# A helical minibinder against a DUF177 domain

A proline sits in a short loop between two helical stretches of the target, a bacterial DUF177 domain-containing protein. One helix of the starting binder, a 67-residue miniprotein, rested against its ring. Every structure and binding outcome here came from prediction, and nothing was measured.

Target sequence: MSIIVSEIPPEGLSIDCTRDESWFKSRAPQETARRFHVYEILFHCRADRAGQRVSLRGNVAVHCSTACTRCLELFSLSLRGDFFYAMTPSQAGYEQDSDTELAEGDLETGIYRDDLIELEPIILEQVLLQFPISAVCSENCKGLCPVCGQNLNKGDCGHTTEETKNSPFTVLKNFKVAKKGS

Starting binder: SRRARRMLRELRAETSAYRRANPGATRRDVLDHAYRAFLQARAQNPGLSRRSLEEVLRALMRFVRRN

Predicted starting complex, target first:
Amino acid sequence: MSIIVSEIPPEGLSIDCTRDESWFKSRAPQETARRFHVYEILFHCRADRAGQRVSLRGNVAVHCSTACTRCLELFSLSLRGDFFYAMTPSQAGYEQDSDTELAEGDLETGIYRDDLIELEPIILEQVLLQFPISAVCSENCKGLCPVCGQNLNKGDCGHTTEETKNSPFTVLKNFKVAKKGS
Amino acid sequence: SRRARRMLRELRAETSAYRRANPGATRRDVLDHAYRAFLQARAQNPGLSRRSLEEVLRALMRFVRRN
């Protein structure tokens, strides 16, 4: 999906589209696609042109499920982000300036070529930016028992709850450890 | 920022090294490696702002697509 820059009307161009699981799985990093089951991406973008300069502003919403990093249970996650791109045309005479502030130019990616702005790369990078490092199902998630792997949110395995209630202080993860010296 | 630029330079070098070591790698394999490296670098740089991290990821994604 592309925007033809010269065809952006004076009042601007509004673009609304969705992407599905198949689109995400075929394009996203494999590890991310396995960790996050993305089933819907909502993309809203407004393009405004001033001469050859184009501003892209909008938002992305990502609806997915993932495993909680504490208890490993699947849960639903809805992520949102706003974005802004200031786009200018590539100039042919500036190829010789490849040594010009590579780091600076690479951090401000606002170049379009051949009167086209490709939206699909923008959608993918905005989606990838939304994923958290750590996804937890609840702020108060109890996680797994380190001894037997029981999901402590669903009930106590007898290692943690009994040990915690009976132990003077030590947070013990199994009953045998609590008896020995906690 | 200076840390963001250094991070991007290192991620590009890592991505290029991976591609050289893995000539059969698909574009998606390269993207997967680069993104994993980005996540590790993000964890190692907790002081970087979200805006800086967005800029680094954006530039890295473009680098992977072009190469």

That proline, the target's Pro29, met binder helix 2. Helix 1 lay along an acidic stretch around the target's Leu107, and helix 3 reached the target helix bearing Glu125, Leu128 and Leu129. Each round modified the best design so far, called the reference, and was compared with it.

## Helix 3 and the Leu129 patch

Round 1 flagged L57S as probably far looser than the reference. The binder's Leu57 had packed against the target's Leu129, and with serine there was no reliable model of the complex. A small polar side chain presumably could not cover this greasy patch.

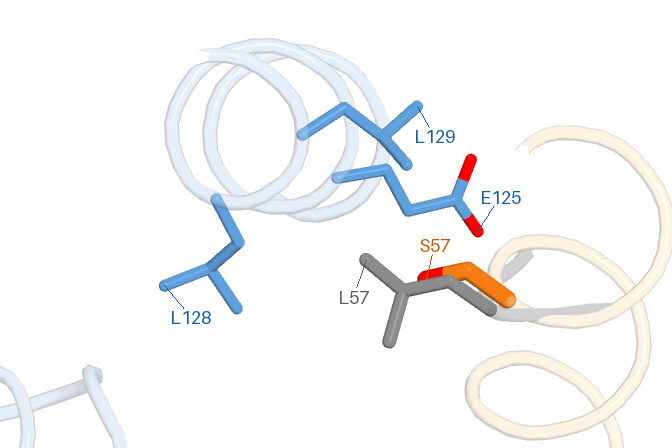
L57S beside the target's Glu125, Leu128 and Leu129, with the old side chain gray, the new one orange and target residues blue. Here and below, any dashes link polar atoms that lie close in one sampled model; the text goes by what most predictions agree on, which may be fewer bonds.

Round 2's variant, L57F, showed a large predicted gain in affinity. The ring kept the contact with the target's Leu129 and extended it to Leu128 and Glu125, probably burying more nonpolar surface. The binder's Arg65 also formed a salt bridge with Glu125, while its Met61 withdrew from the target's Leu124 and Leu128. This became the reference.

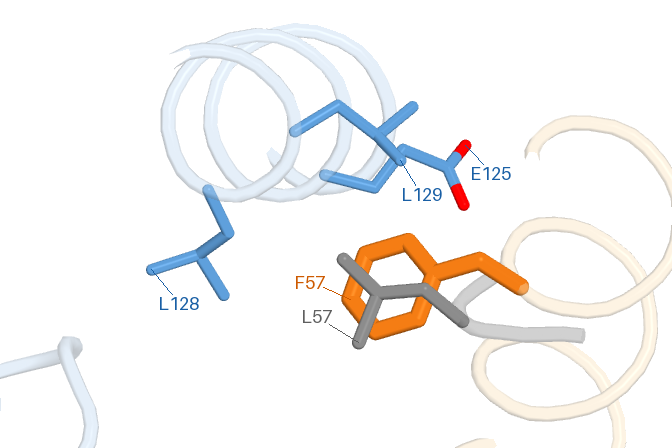
L57F with the target's Glu125, Leu128 and Leu129.

Round 3 tested R5H/R20K/L39E, and the computed outcome was negative for binding. The binder's His5 touched the target's Leu102 and Leu107 just as arginine had, and neither Lys20 nor Glu39 made steady contact. The contacts did not explain the loss.

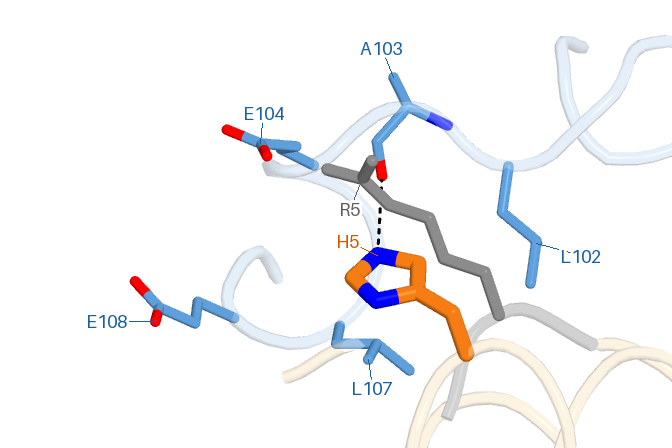
R5H near the target's Leu102, Glu104 and Leu107.

When M61F was introduced in round 4, predicted binding declined sharply. Methionine had rested on the target's Glu125. Phenylalanine reached Pro121 and Leu124 as well, but the binder's Arg65 lost its salt bridge. A rigid ring may have crowded a spot that suited a flexible chain, despite touching more of the target.

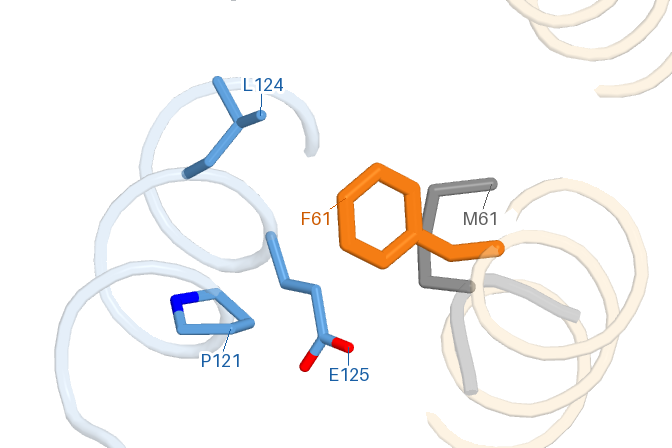
M61F with the target's Pro121, Leu124 and Glu125.

Round 5 marked Q40M/F57Y/F63Y as probably much looser. The binder's Tyr57 kept phenylalanine's partners, Met40 reached the target's Ile133, and Tyr63 made no steady contact, but the whole binder shifted. A hydroxyl on the leucine patch could have been costly, though no substitution was tested alone.

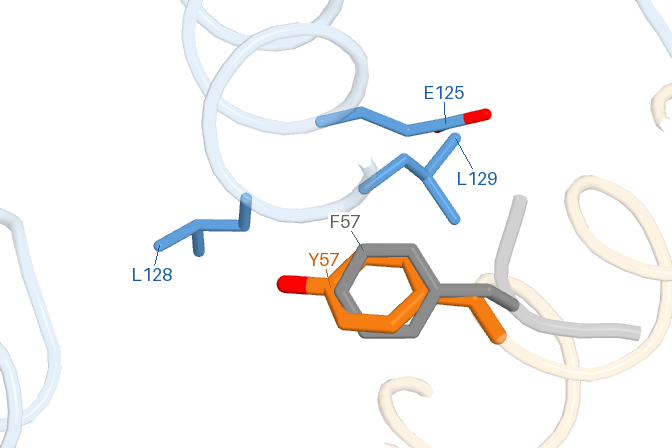
F57Y with the target's Glu125, Leu128 and Leu129.

## The acidic stretch around Leu107

In round 6, R5K gave essentially no change in predicted affinity. Lysine kept the positive charge and lay against the target's Leu102 and Leu107 as arginine had, so the reference stayed.

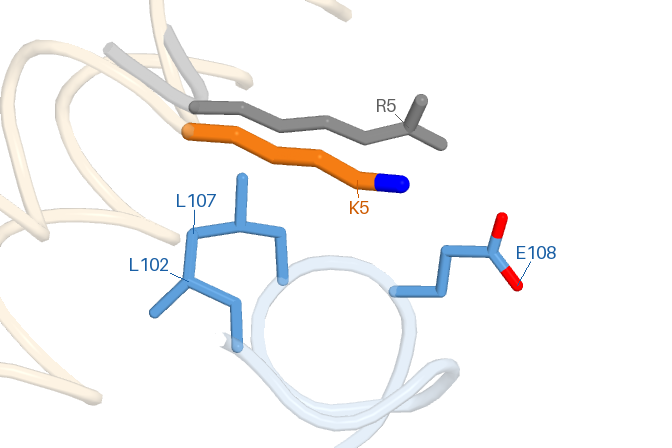
R5K near the target's Leu102, Leu107 and Glu108.

For R12F/R58M/R65Q in round 7, the computed effect on binding was unfavorable. The binder's Phe12 and Gln65 still touched the target, but the salt bridges to its Asp106 and Glu125 were gone. Met58 kept arginine's contact with the target's Tyr85 and added Glu125. Stripping so much positive charge opposite an acidic surface plausibly hurt.

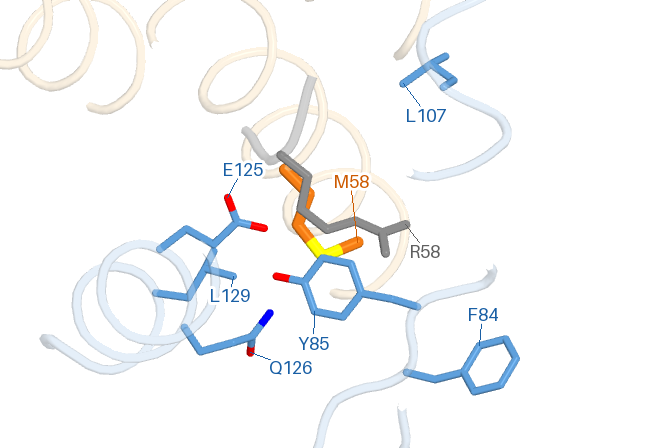
R58M with the target's Tyr85, Leu107 and Glu125.

With E55L in round 8, modelled binding improved. Glutamate had sat on the target's Leu107, near the like-charged Glu108. Leucine packed against both, probably relieving repulsion while offering a better nonpolar match. The binder's Arg51 and Arg62 gained salt bridges to the target's Glu108 and Glu101, respectively, although helix 1 lost some contacts. E55L joined L57F in the reference.

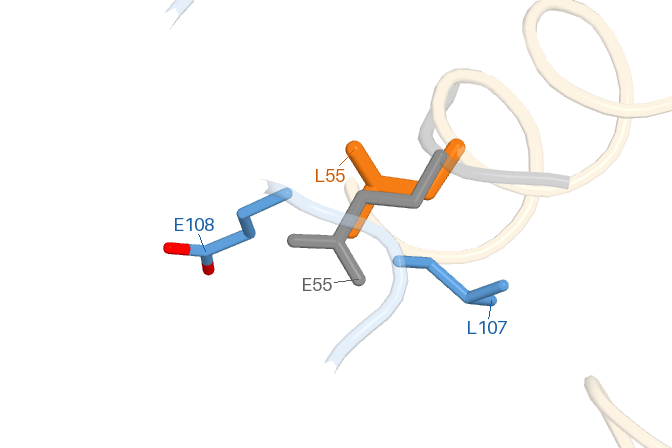
E55L with the target's Leu107 and Glu108.

## The Pro29 loop and the central interface

Round 9 singled out Y35R as probably far weaker than the reference. The binder's Tyr35 had spanned the target's Pro29 and Leu128, hydrogen-bonding to the latter's backbone. Arginine found a salt bridge with Glu125 but gave up the proline and that hydrogen bond. The binder shifted, and its Arg28 lost its backbone bonds to the target, suggesting that tyrosine had held helix 2 in place.

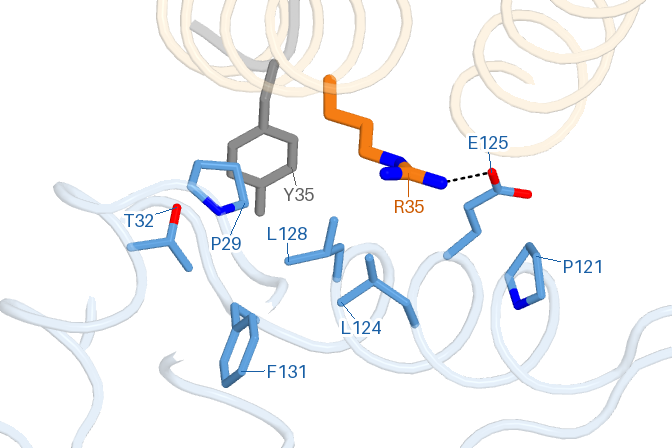
Y35R with the target's Pro29, Leu124, Glu125 and Leu128.

Round 10's variant, R12L/D32S/E54Q, brought a predicted gain in affinity. The binder's Leu12 traded a salt bridge with the target's Asp99 for packing on Leu102 and Ala103. Ser32 stayed on the target's Pro29 but let go of Gln30. Gln54 kept its contacts with the target's Gln126 and Leu129 and added a hydrogen bond to the backbone of Asp82, something an amide can donate and a carboxylate cannot. Shedding acidic side chains may also have helped. The credit could not be divided, and all three entered the reference.

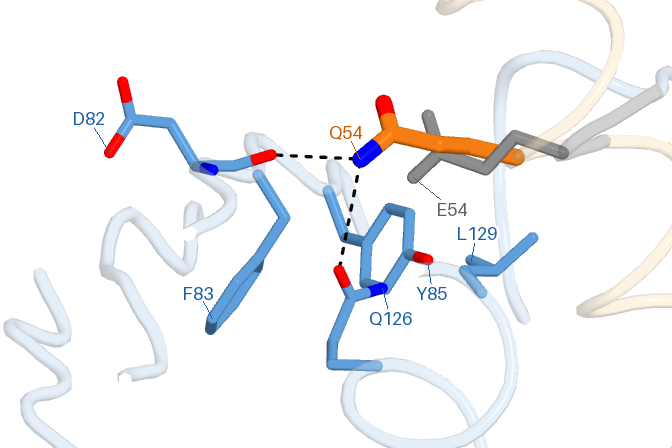
E54Q with the target's Asp82, Gln126 and Leu129.

The computed result for L12G/R51S/F57H in round 11 was strongly negative for binding. The binder's Gly12 no longer covered the target's Leu102 and Ala103, and Ser51 lost arginine's bonds to Glu108 and the Phe84 backbone. His57, smaller and more polar than phenylalanine, bonded to the target's Glu125 backbone but left Leu128. Any of these losses could have mattered.

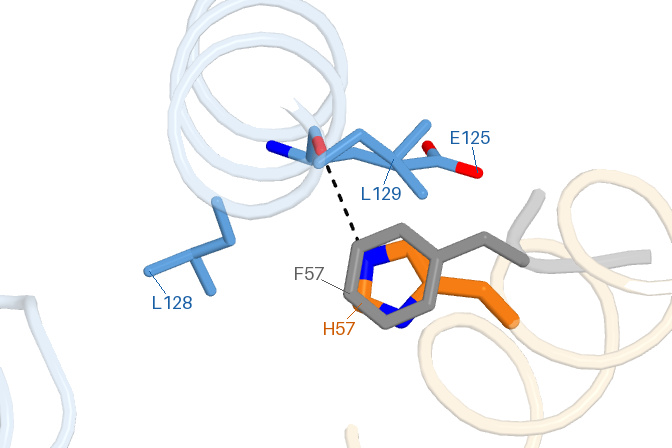
F57H with the target's Glu125, Leu128 and Leu129.

When round 12 introduced A4L/Y35P/L55F, predicted binding fell steeply. No dependable pose emerged, so there were no new contacts to inspect. Proline was a natural suspect, since it removed the binder's Tyr35 ring and tends to break helices, but the other substitutions may have contributed.

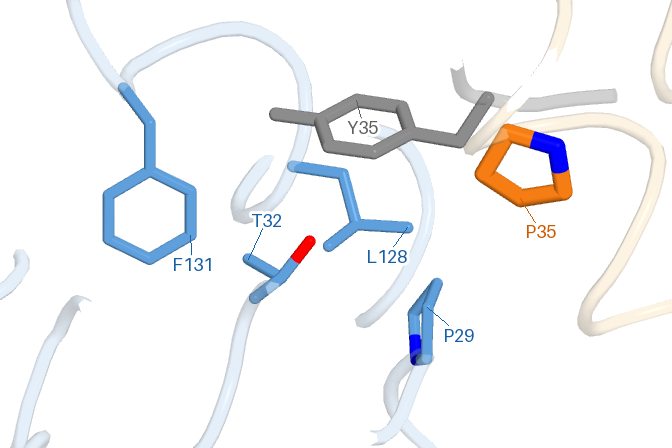
Y35P near the target's Pro29, Thr32 and Leu128.

Round 13 flagged R5W/R28F/L55Y as probably looser. The binder's Arg5 had been hydrogen-bonding to the target backbone at Ala103 and Gly105, and its Arg28 at Lys25 and Ala28. The replacement rings packed nearby without those bonds, while Tyr55 lost leucine's contact with the target's Tyr85. Added bulk apparently did not repay what was lost.

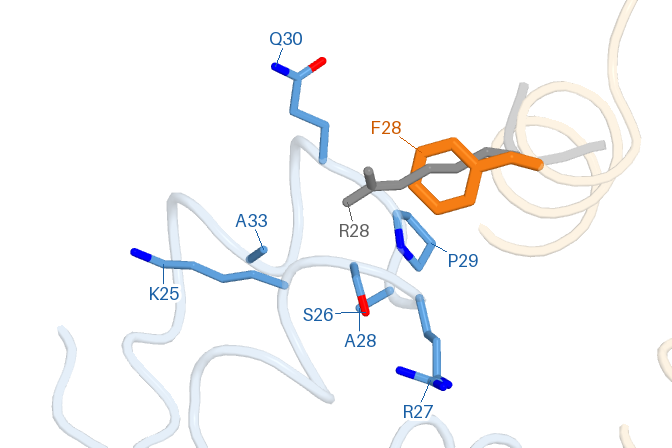
R28F with the target's Lys25, Arg27, Ala28 and Pro29.

## The rim and the strand at Tyr85

In round 14, R5V/R62H/R65W left predicted affinity about level, and the reference stood. The binder's Val5 exchanged backbone bonds for packing on the target's Leu102, Glu104 and Leu107. His62 lost a salt bridge to the target's Asp97 but also removed a positive charge near its Arg113. Trp65 spread from the target's Pro121 onto Leu124. Either these positions were tolerant or the effects cancelled.

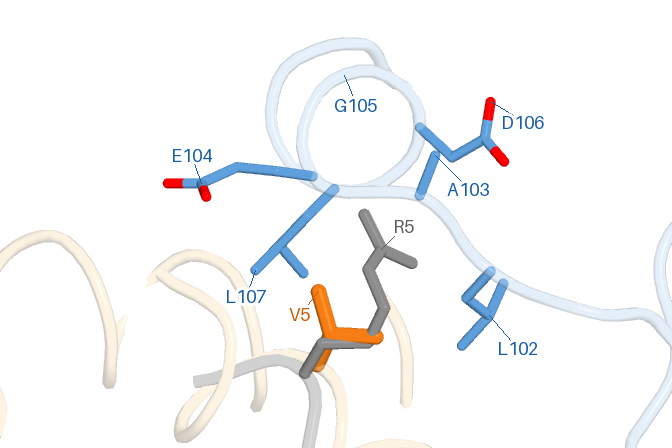
R5V near the target's Leu102, Glu104 and Leu107.

The computed outcome of L53N in round 15 was flat for binding. Both leucine and asparagine only grazed the target's Leu129, so there was little to gain or lose, and the reference was kept.

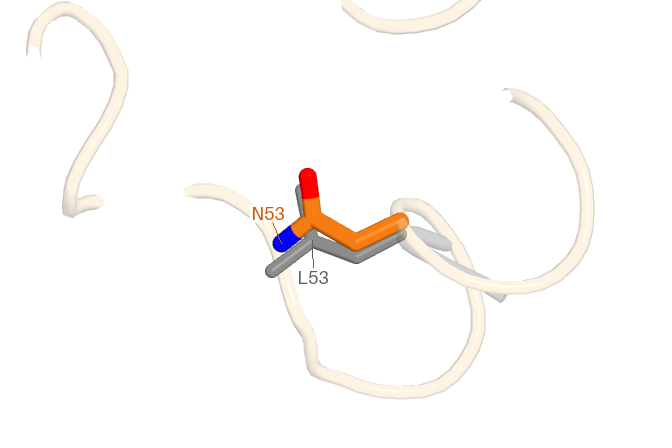
L53N, with no target residue close enough to be drawn.

With A4L alone in round 16, predicted binding held steady. Like alanine, leucine merely brushed the target's Leu107, and contacts elsewhere rearranged without net effect. It was not adopted, but it now seemed an unlikely cause of the loss in round 12.

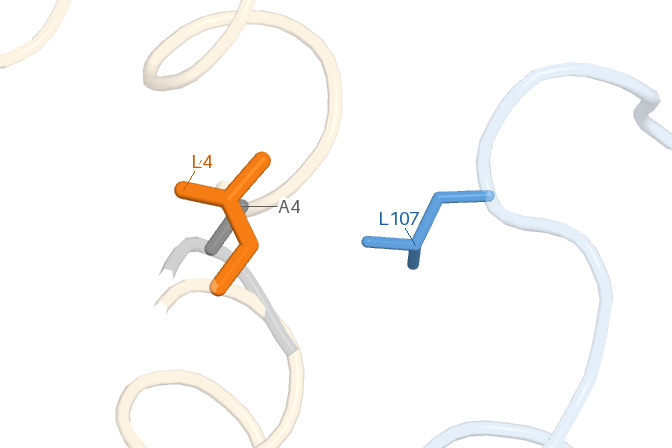
A4L near the target's Leu107.

Round 17 rated R28K/L53V/R58L as probably weaker. The binder's Lys28 kept arginine's backbone bonds but left the target's Ser26, and Val53 made no steady contact. Leu58 still packed on the target's Tyr85 and Glu125 but could not hydrogen-bond to the Leu107 backbone. That bond and its accompanying charge may have mattered, though the binder's Arg5 and Phe38 lost contacts too.

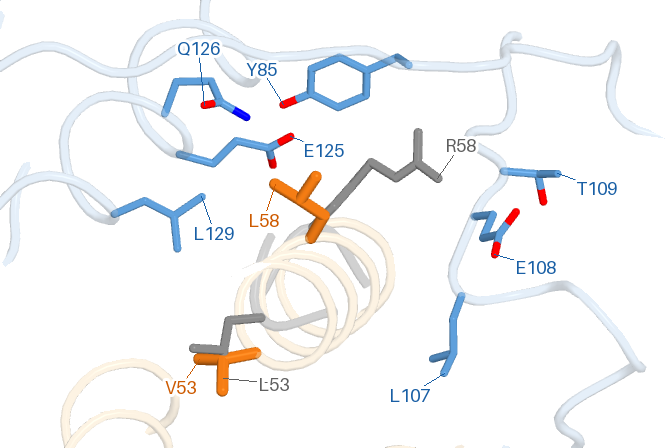
R58L and L53V with the target's Tyr85, Leu107, Glu125 and Leu129.

## What the target wants

The best design came from round 10 and carried R12L/D32S/E54Q/E55L/L57F. It was predicted to bind far better than the start, with a confidently modelled interface.

Final binder: SRRARRMLRELLAETSAYRRANPGATRRDVLSHAYRAFLQARAQNPGLSRRSLQLVFRALMRFVRRN

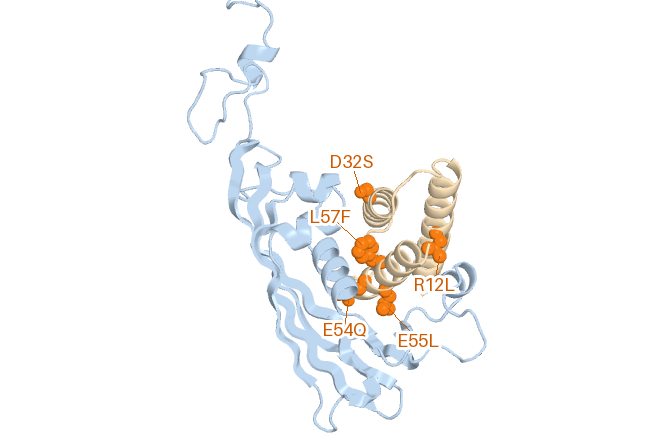
The final complex, with the target pale blue, the binder pale orange and side chains that differ from the start as orange spheres.

The predictions favored a nonpolar core, with the clearest evidence at three binder positions. Position 57 wanted phenylalanine over the target's Leu128 and Leu129. Position 35 wanted to keep its tyrosine, linking the target's Pro29 to Leu128. Position 55 preferred leucine to glutamate beside the target's Leu107 and Glu108.

With less certainty, because they changed only in groups, the predictions favored leucine at binder position 12, neutral polar side chains at 32 and 54, and arginines at 28, 51 and 58, which reached the target's backbone. Binder positions 4, 5 and 53 tolerated some change, as did 62 and 65 in combination.

The models argued against polar side chains at binder position 57, phenylalanine at 61, arginine or proline at 35, and acidic residues facing the target's own. Extra contacts alone did not ensure better predicted binding, particularly when they came at the expense of the existing pose or its hydrogen bonds.